# Side-chain swaps in a minibinder against the tail terminator

Our target is the tail terminator from Hyphomicrobiales, possibly a single domain of it.

Target sequence: MINTIVERLKAATDLPDVVMAEDLDVITKSTARPSGTTFVIPFREKAKPNTLMSGGFRQHVTEQFLVAIILRHHGDALGAMRAKEFSGFKHAIEQALAGWEPTDMSEPCELVGGEGTPVGNNATVYVQTWETTRFLTVED

Starting binder sequence: GAADRRRYQRFIRLVTWLLRFINNGPGYLPGGEAAIRESEAHEDEMSPAQRRFLRMAQRAVARKKAA

Structure prediction before any mutation:
């Protein structure tokens, strides 16, 4: 799932960089990332009970993930450039994911919510929560 | 519910802190490991994916302190 989401964002947006959470160790070894760098982070799974009344097994599994954006501009005391860039990046992510069904999932992605965090003069982090669904079945 | 919202917000604080830490270094946020300590105190409420993220955050801090 996570790799599929990352590949979609890379193909469908002009985001400066898209990073899987698994590569965070690599990030800690490198220089600062450009403003608009986007991270895809697994969050949690929620399974509903088996939906089949007889003969077989099927659960709906909701897969939740985070899409986080770093916004940074030196010398942007009024925050005007960050606000303009934020709207563009947020729009691009939403256009790429909303209603799009990952090839390894069974339902389109839906936006659950978004939260920005106050950051001093240096960086803002905005986090969106998204979800999709897969079916858990057993063969034979 | 209220408990589910608290767990969500706790993880968002951890994610936000780590991304700020990586981008700006350990001096960026006063009390900079509070989000890690808070998450460690409630690790039993975290999903496997969230626990893996916590371990990545712990490694990142250890690496920066060693440098």
């Amino acid at each position: 799932m996570i790799n599929t989401i990352v590949e979609r964002l890379k193909a469908a947006t002009d985001l400066p960089d898209v990073v899987m959470a698994e590569d965070l160790d690599v990030i800690t070894k490198s220089t600062a990332r450009p403003s608009g760098t986007t991270f895809v982070i697994p969050f949690r799974e929620k399974a509903k009970p088996n939906t089949l009344m007889s003969g077989g097994f099927r659960q709906h599994v909701t897969e939740q993930f985070l899409v986080a954006i770093i916004l940074r501009h030196h010398g942007d005391a009024l925050g005007a450039m960050r606000a303009k860039e934020f709207s563009g990046f947020k729009h691009a992510i939403e256009q790429a994911l909303a209603g799009w069904e990952p090839t390894d999932m069974s339902e389109p992605c839906e936006l659950v919510g978004g939260e920005g965090t106050p950051v001093g003069n240096n960086a803002t982090v905005y986090v969106q929560t998204w979800e999709t669904t897969r079916f858990l079945t057993v063969e034979d | 519910g209220a408990a589910d919202r608290r767990r969500y917000q706790r993880f968002i604080r951890l994610v936000t802190w780590l991304l700020r830490f990586i981008n700006n270094g350990p001096g960026y946020l006063p009390g900079g490991e509070a989000a890690i300590r808070e998450s460690e105190a409630h690790e039993d409420e975290m999903s496997p994916a969230q626990r893996r993220f916590l371990r990545m955050a712990q490694r990142a801090v250890a690496r920066k302190k060693a440098a």

Every structure and outcome here is a computer prediction, and none is a laboratory measurement.

## 1. Glutamine 50 to tyrosine

We begin in the binder's third helix, changing glutamine 50 to tyrosine. The glutamine rests against the target's Phe43 and hydrogen-bonds to its backbone.

Once this swap is in the sequence, predicted affinity is lower. The tyrosine finds no lasting partner, so its ring probably cannot reproduce the glutamine's fit. The start remains the running best.

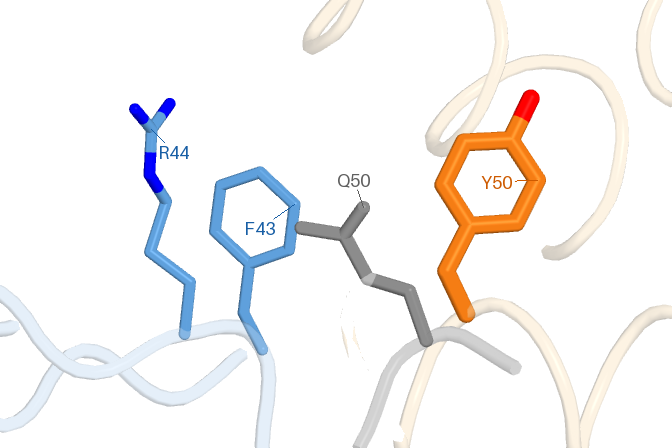
Binder glutamine 50 (gray) to tyrosine (orange), beside target Phe43 and Arg44 (blue). Only one of the repeated predictions is pictured each time, with dashes for its possible hydrogen bonds; the description keeps to bonds found in a majority of the models.

## 2. Asparagine 24 to phenylalanine

In the binder's first helix, Asn24 only grazes the target's Asn122 and Ala123. Here it becomes phenylalanine.

The prediction is that this strengthens binding. The ring lies against target Ile70, Arg72 and Ala123, plausibly covering nonpolar surface that a small amide leaves exposed. Remember that even arginine offers a hydrocarbon stem to lean on. We carry Phe24 forward in the running best.

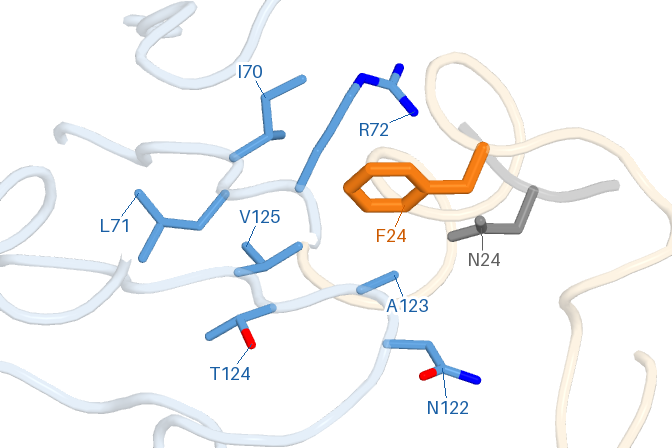
Binder asparagine 24 to phenylalanine, near target Ile70, Arg72 and Ala123.

## 3. Asparagine 23 to aspartate

Next door, binder Asn23 touches the target's Phe39 and Ile70, while its backbone hydrogen-bonds to target Arg72.

If it becomes aspartate, the binder is expected to bind worse. That comes despite a salt bridge to target Arg72 and a hydrogen bond to the Arg33 backbone. The Phe39 contact disappears, and pulling water off a charge may cost more than the new pairing repays. We keep asparagine.

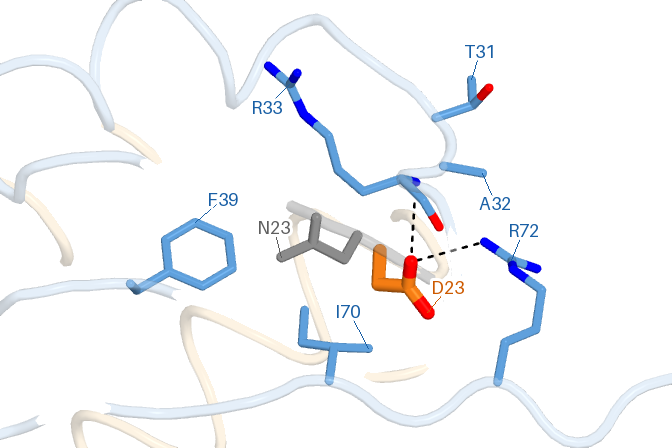
Binder asparagine 23 to aspartate, with target Arg33, Phe39, Ile70 and Arg72.

## 4. Tyrosine 8 to valine, phenylalanine 53 to tyrosine, methionine 56 to isoleucine

These swaps arrive together. Binder Tyr8 touches target Phe43, Glu115 and Thr129, hydrogen-bonding to the last. Binder Phe53 meets target Leu24 and Ile41, and binder Met56 spans target Ala21, Glu22, Leu24 and Asp25.

Should all three be made, modelled recognition deteriorates sharply. On the target, the valine reaches only Phe43 and Arg44, the isoleucine retains only Asp25, and the new tyrosine adds Ala21. Shorter, branched side chains may lack the reach, but we cannot single out a cause. None is kept.

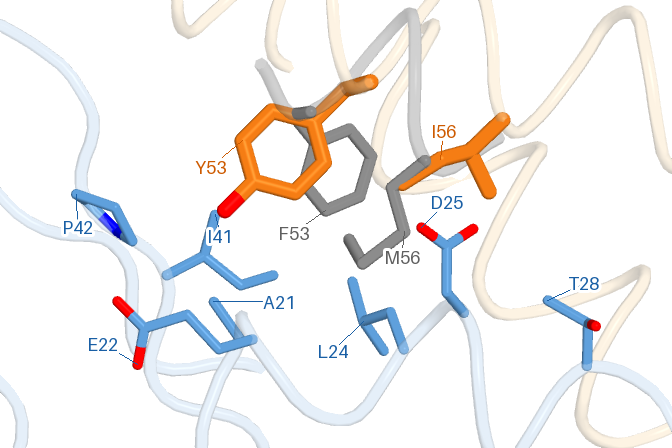
Binder phenylalanine 53 to tyrosine and methionine 56 to isoleucine, near target Ala21, Leu24, Asp25 and Ile41.

## 5. Threonine 16 to tryptophan

Midway along the first helix, binder Thr16 sits against the target's Val125.

In the tryptophan variant, predicted recognition is poorer. The new side chain touches target Glu115, Thr117 and Val125 and hydrogen-bonds to the Val125 backbone, so its contacts don't explain the decline. Perhaps the bulk disturbs how the helix sits. Threonine stays.

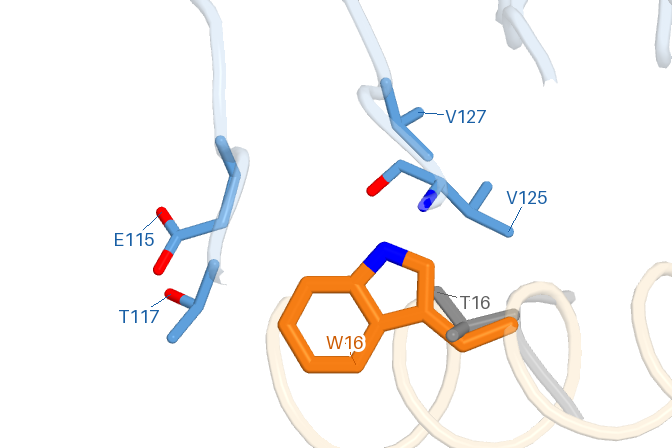
Binder threonine 16 to tryptophan, facing target Glu115, Thr117 and Val125.

## 6. Tyrosine 8 to threonine

Now binder Tyr8 changes alone. Recall that it extends from the first helix to target Phe43, Glu115 and Thr129.

With threonine in the sequence, computed affinity is lower. Only the Phe43 contact survives, and the hydrogen bond to Thr129 is gone. Like valine, threonine seems too short to span these strands, even though it has a hydroxyl. We keep tyrosine.

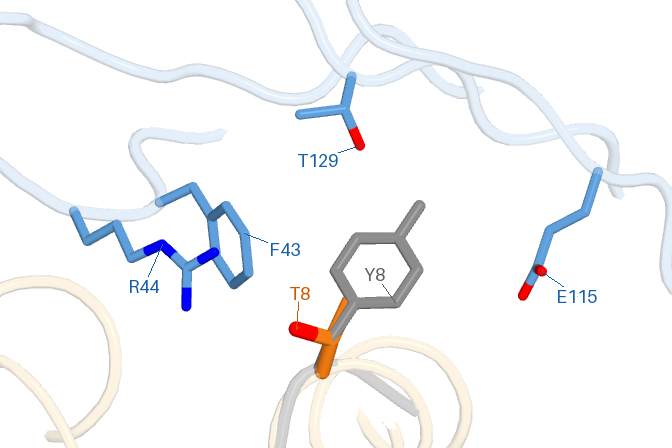
Binder tyrosine 8 to threonine, with target Phe43, Glu115 and Thr129.

## 7. Asparagine 23 to alanine

We return to binder Asn23, which lies against target Phe39 and Ile70, and trim it to alanine.

The expectation is that this weakens binding. Alanine preserves the Ile70 contact and the backbone hydrogen bond to target Arg72. Like aspartate, though, it loses Phe39, which may account for both results. The running best stands.

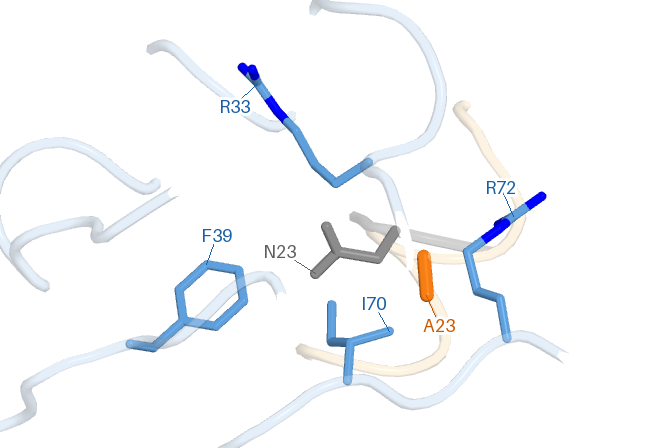
Binder asparagine 23 to alanine, near target Phe39, Ile70 and Arg72.

## 8. Leucine 19 to phenylalanine

Binder Leu19 points from the first helix toward the target's strands, touching Phe39 and Val125 there.

If phenylalanine replaces it, the design is predicted to bind far worse. The ring adds target Ile41, Ala68 and Ile70, but binder Asn23 loses its backbone hydrogen bond to target Arg72. My reading is that an oversized ring shifts the helix. Leucine stays.

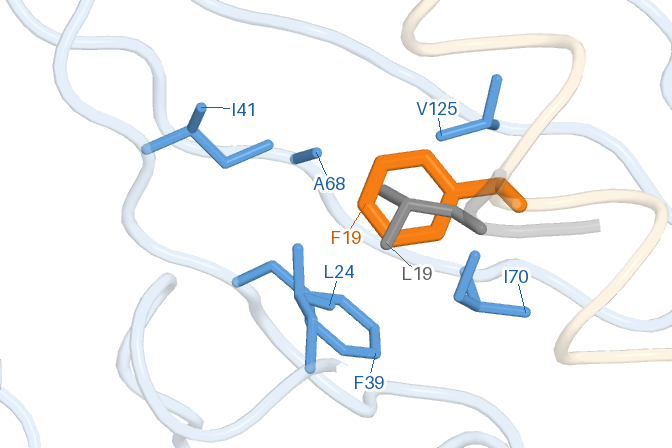
Binder leucine 19 to phenylalanine, among target Phe39, Ile41, Ala68, Ile70 and Val125.

## 9. Asparagine 23 to valine, phenylalanine 24 to leucine, alanine 49 to serine

Before these swaps, binder Asn23 and Phe24 together engage target Phe39, Ile70, Arg72 and Ala123. Binder Ala49 touches target Pro42.

Should we combine them, computed recognition falls steeply. The valine holds only Ile70, the leucine has no stable partner, and the serine still meets Pro42. Losing the aromatic ring is a plausible contributor, though this design doesn't isolate it. We drop all three.

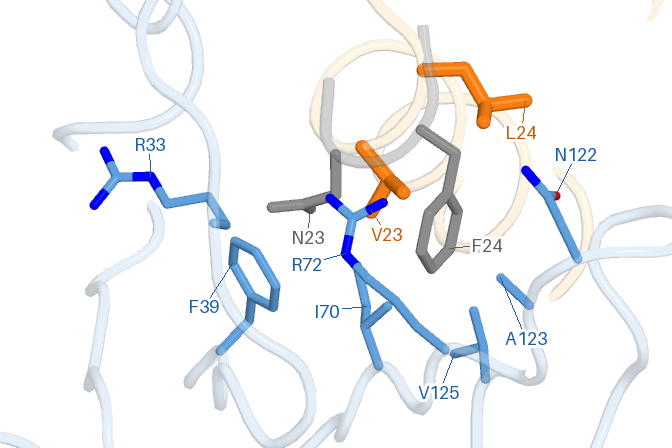
Binder asparagine 23 to valine and phenylalanine 24 to leucine, near target Phe39, Ile70, Arg72 and Ala123.

## 10. Tyrosine 28 to leucine

In the binder's second helix, Tyr28 leans on the target's Ala123.

In the leucine variant, modelled recognition is poorer. Leucine makes no persistent contact with the target, suggesting that this position needs the longer reach of the ring. Tyrosine remains.

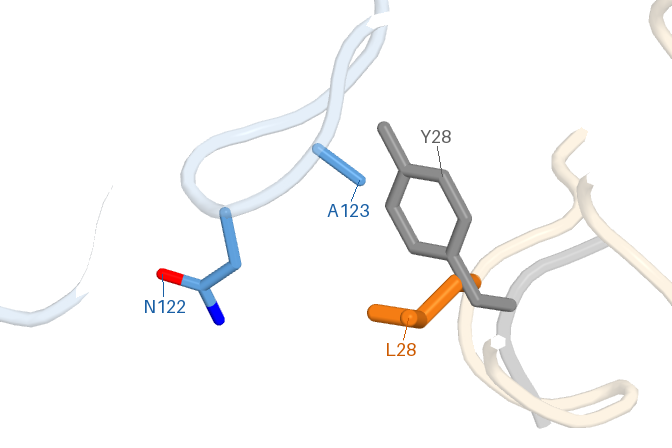
Binder tyrosine 28 to leucine, beside target Asn122 and Ala123.

## 11. Alanine 49 to leucine

Near the beginning of the third helix, binder Ala49 nestles against target Pro42.

Once leucine takes its place, predicted affinity is much lower. Although larger, leucine only brushes Pro42, and binder Ser47 stops resting on target Arg44. The chains probably approach too closely here to admit a big side chain. We keep alanine.

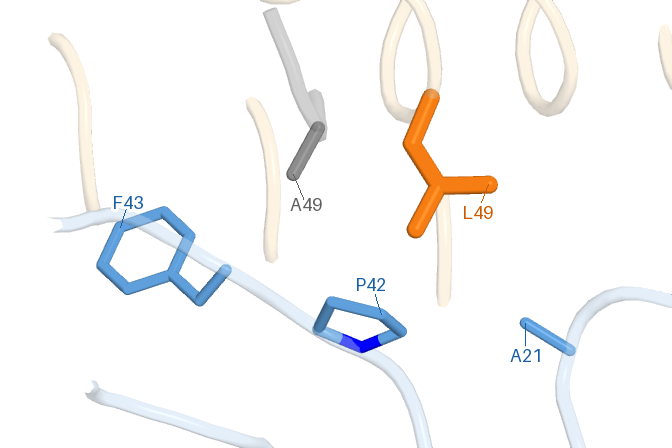
Binder alanine 49 to leucine, with target Ala21, Pro42 and Phe43.

## 12. Leucine 19 to glutamine

Binder Leu19, the neighbour of target Phe39 and Val125, now becomes glutamine.

The prediction is that this greatly weakens binding. The variant cannot be placed reliably on the target, so we have no new contacts to read. Presumably a polar amide is poorly tolerated among such greasy neighbours. The running best is unchanged.

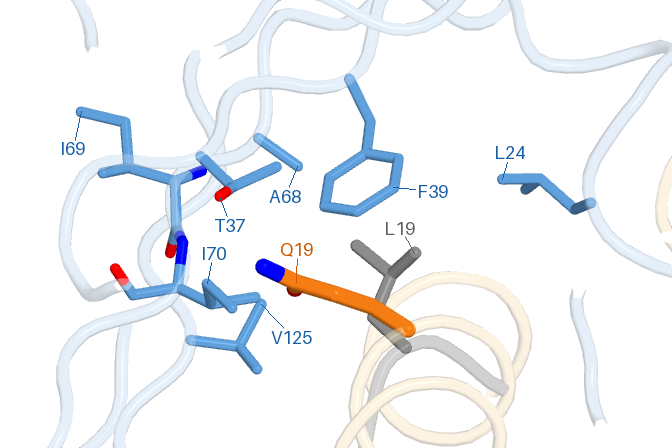
Binder leucine 19 to glutamine, overlaid on the earlier design's pose, near target Phe39, Ile70 and Val125.

## 13. Arginine 20 to alanine

Binder Arg20, in the first helix, only skims the target's Thr117, Ala123 and Val125.

If we cut it to alanine, the binder is expected to bind better. Alanine settles against target Val119, as does binder Trp17, and binder Thr16 regains target Thr117. Removing a long, charged side chain may let the Val119 loop come closer. Ala20 joins Phe24 in the running best.

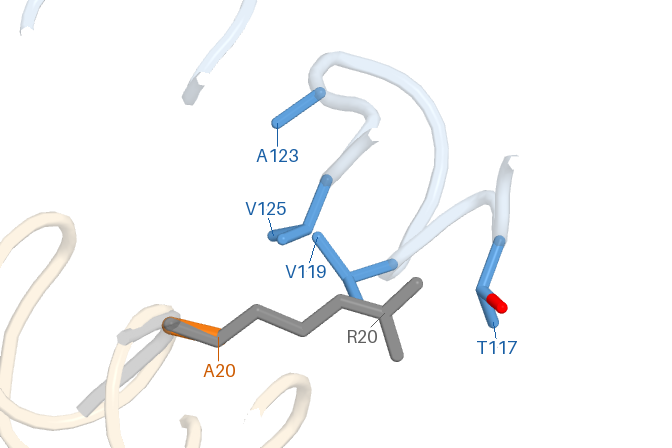
Binder arginine 20 to alanine, with target Thr117, Val119, Ala123 and Val125.

## 14. Isoleucine 12 to leucine, leucine 19 to serine, alanine 20 to valine

All three lie in the first helix. Binder Ile12 touches target Leu66 and Val127, binder Leu19 now meets target Leu24 and Phe39, and binder Ala20 meets target Val119.

Should these swaps be made, predicted recognition deteriorates badly. On the target, the new leucine trades Leu66 for Glu115, the serine trades Leu24 for Ile70, and the valine keeps Val119. Given the glutamine result, I suspect the polar serine, but the effects aren't separable. None goes forward.

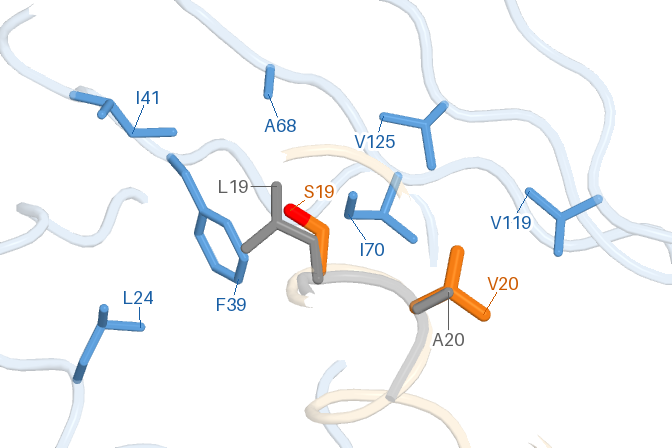
Binder leucine 19 to serine and alanine 20 to valine, near target Leu24, Phe39, Ile70 and Val119.

## 15. Lysine 64 to tyrosine

Toward the end of the third helix, binder Lys64 has no regular partner on the target.

In the tyrosine variant, computed recognition is better. Yet tyrosine has no regular partner either. Elsewhere, binder Asn23 gains a hydrogen bond to target Arg33, while binder Ile22 and Phe53 lose target Leu24. The contacts offer no clear explanation, and the effect may be indirect. Tyr64 enters the running best.

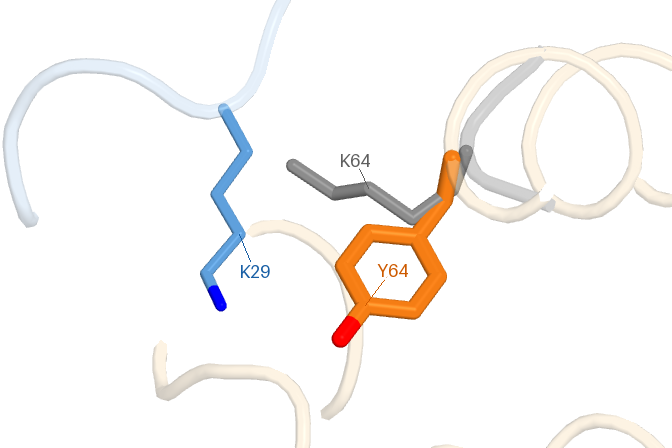
Binder lysine 64 to tyrosine, shown with target Lys29.

## 16. Arginine 7 to asparagine, alanine 60 to isoleucine, alanine 67 to serine

These positions lie in the binder's first helix, third helix and tail, respectively. None consistently touches the target.

Once all three swaps are in, predicted affinity is higher. The isoleucine reaches target Leu24, the asparagine grazes target Phe43 and Arg44, and the serine brushes target Thr28. Binder Arg63 gains a salt bridge to target Asp25, although binder Gln50 loses its hydrogen bond to the target backbone. Added hydrophobic packing could explain the gain, but the credit belongs to the group, and we carry all three forward.

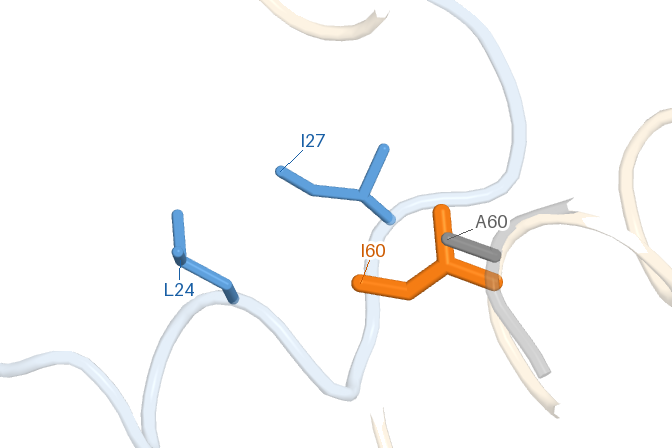
Binder alanine 60 to isoleucine, beside target Leu24 and Ile27.

## 17. Arginine 63 to asparagine

Besides that salt bridge, binder Arg63 hydrogen-bonds to the backbone of target Asp25 and Ile27. Here it becomes asparagine.

The expectation is that this leaves binding about unchanged. Asparagine loses those contacts, while binder Leu19, Ile22 and Phe53 pick up target Leu24. That packing may compensate, or the polar links may be worth little in water. The running best keeps arginine.

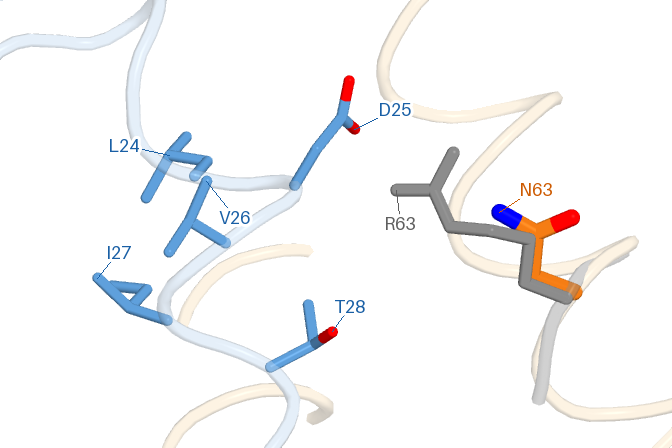
Binder arginine 63 to asparagine, near target Leu24, Asp25 and Ile27.

## 18. Phenylalanine 53 to tyrosine

In the third helix, binder Phe53 currently rests on target Ala21 and Ile41.

If it alone becomes tyrosine, the design is modelled to bind about equally well. The ring loses Ala21 but holds Ile41, so the hydroxyl seems tolerable. This points toward the other swaps as the trouble in design 4, although the surrounding sequence differs. Phenylalanine stays.

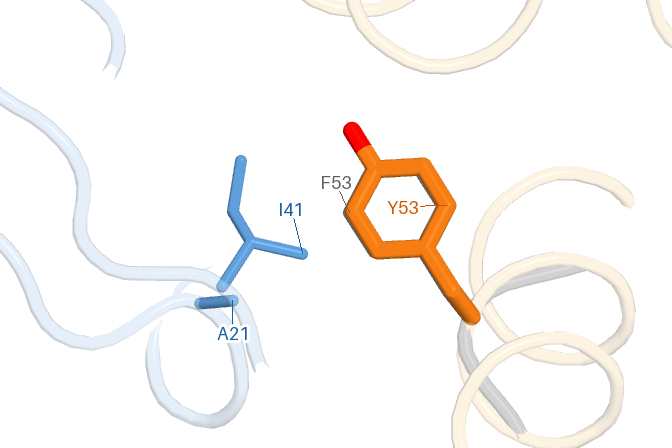
Binder phenylalanine 53 to tyrosine, with target Ala21 and Ile41.

## 19. Asparagine 23 to alanine

We meet this swap again in a changed setting. Binder Asn23 now touches target Arg33 and Ile70, hydrogen-bonds to Arg33, and links through its backbone to target Arg72.

Should it become alanine here, predicted recognition continues essentially unaltered. Alanine keeps all those partners, bonding to Arg33 backbone to backbone. Unlike in design 7, there is no contact with target Phe39 to lose, which may explain the difference. We retain asparagine.

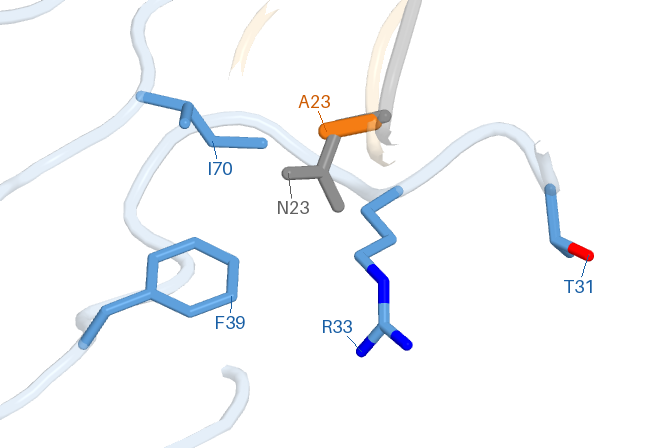
Binder asparagine 23 to alanine, near target Thr31, Arg33, Phe39 and Ile70.

## What this target wants from a binder

The overall best is design 16, predicted to bind far better than the start, with a confidently modelled interface. It carries the new residues Asn7, Ala20, Phe24, Ile60, Tyr64 and Ser67.

Final binder sequence: GAADRRNYQRFIRLVTWLLAFINFGPGYLPGGEAAIRESEAHEDEMSPAQRRFLRMAQRIVARYKAS

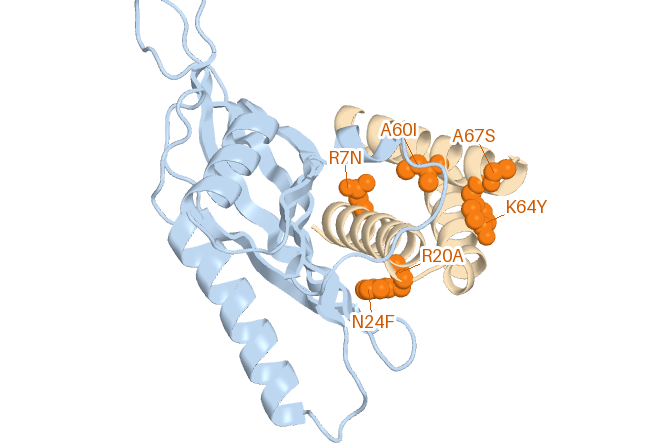
The final complex, with the target pale blue, the binder pale orange, and side chains that differ from the start as orange spheres.

The predictions favor a largely hydrophobic first helix laid across the target's strands. Binder Phe11, Ile12 and Val15 cover target Ile41, Phe43, Leu66 and Val127, though none is varied alone. Binder position 8 favors a tyrosine reaching target Thr129, and position 19 a leucine against target Phe39. Further along the binder, the preference is for a small residue at 20 beside target Val119, an aromatic ring at 24 over target Ile70 and Arg72, and tyrosine at 28.

On the binder's third helix, they favor alanine at 49 and glutamine at 50 against target Pro42 and Phe43, with phenylalanine or tyrosine at 53 over target Ile41. Binder Met56 and Ile60 cover target Leu24, although their individual worth is unresolved, and binder Tyr64 helps for unclear reasons. In the final setting, binder positions 23 and 63 tolerate the smaller side chains tried.

The predictions argue against extra bulk at binder positions 16, 19, 49 and 50, polarity at 19, negative charge at 23, and shorter side chains at 8 and 28. Across these designs, a side chain that suits its space fares better than one that simply touches more of the target.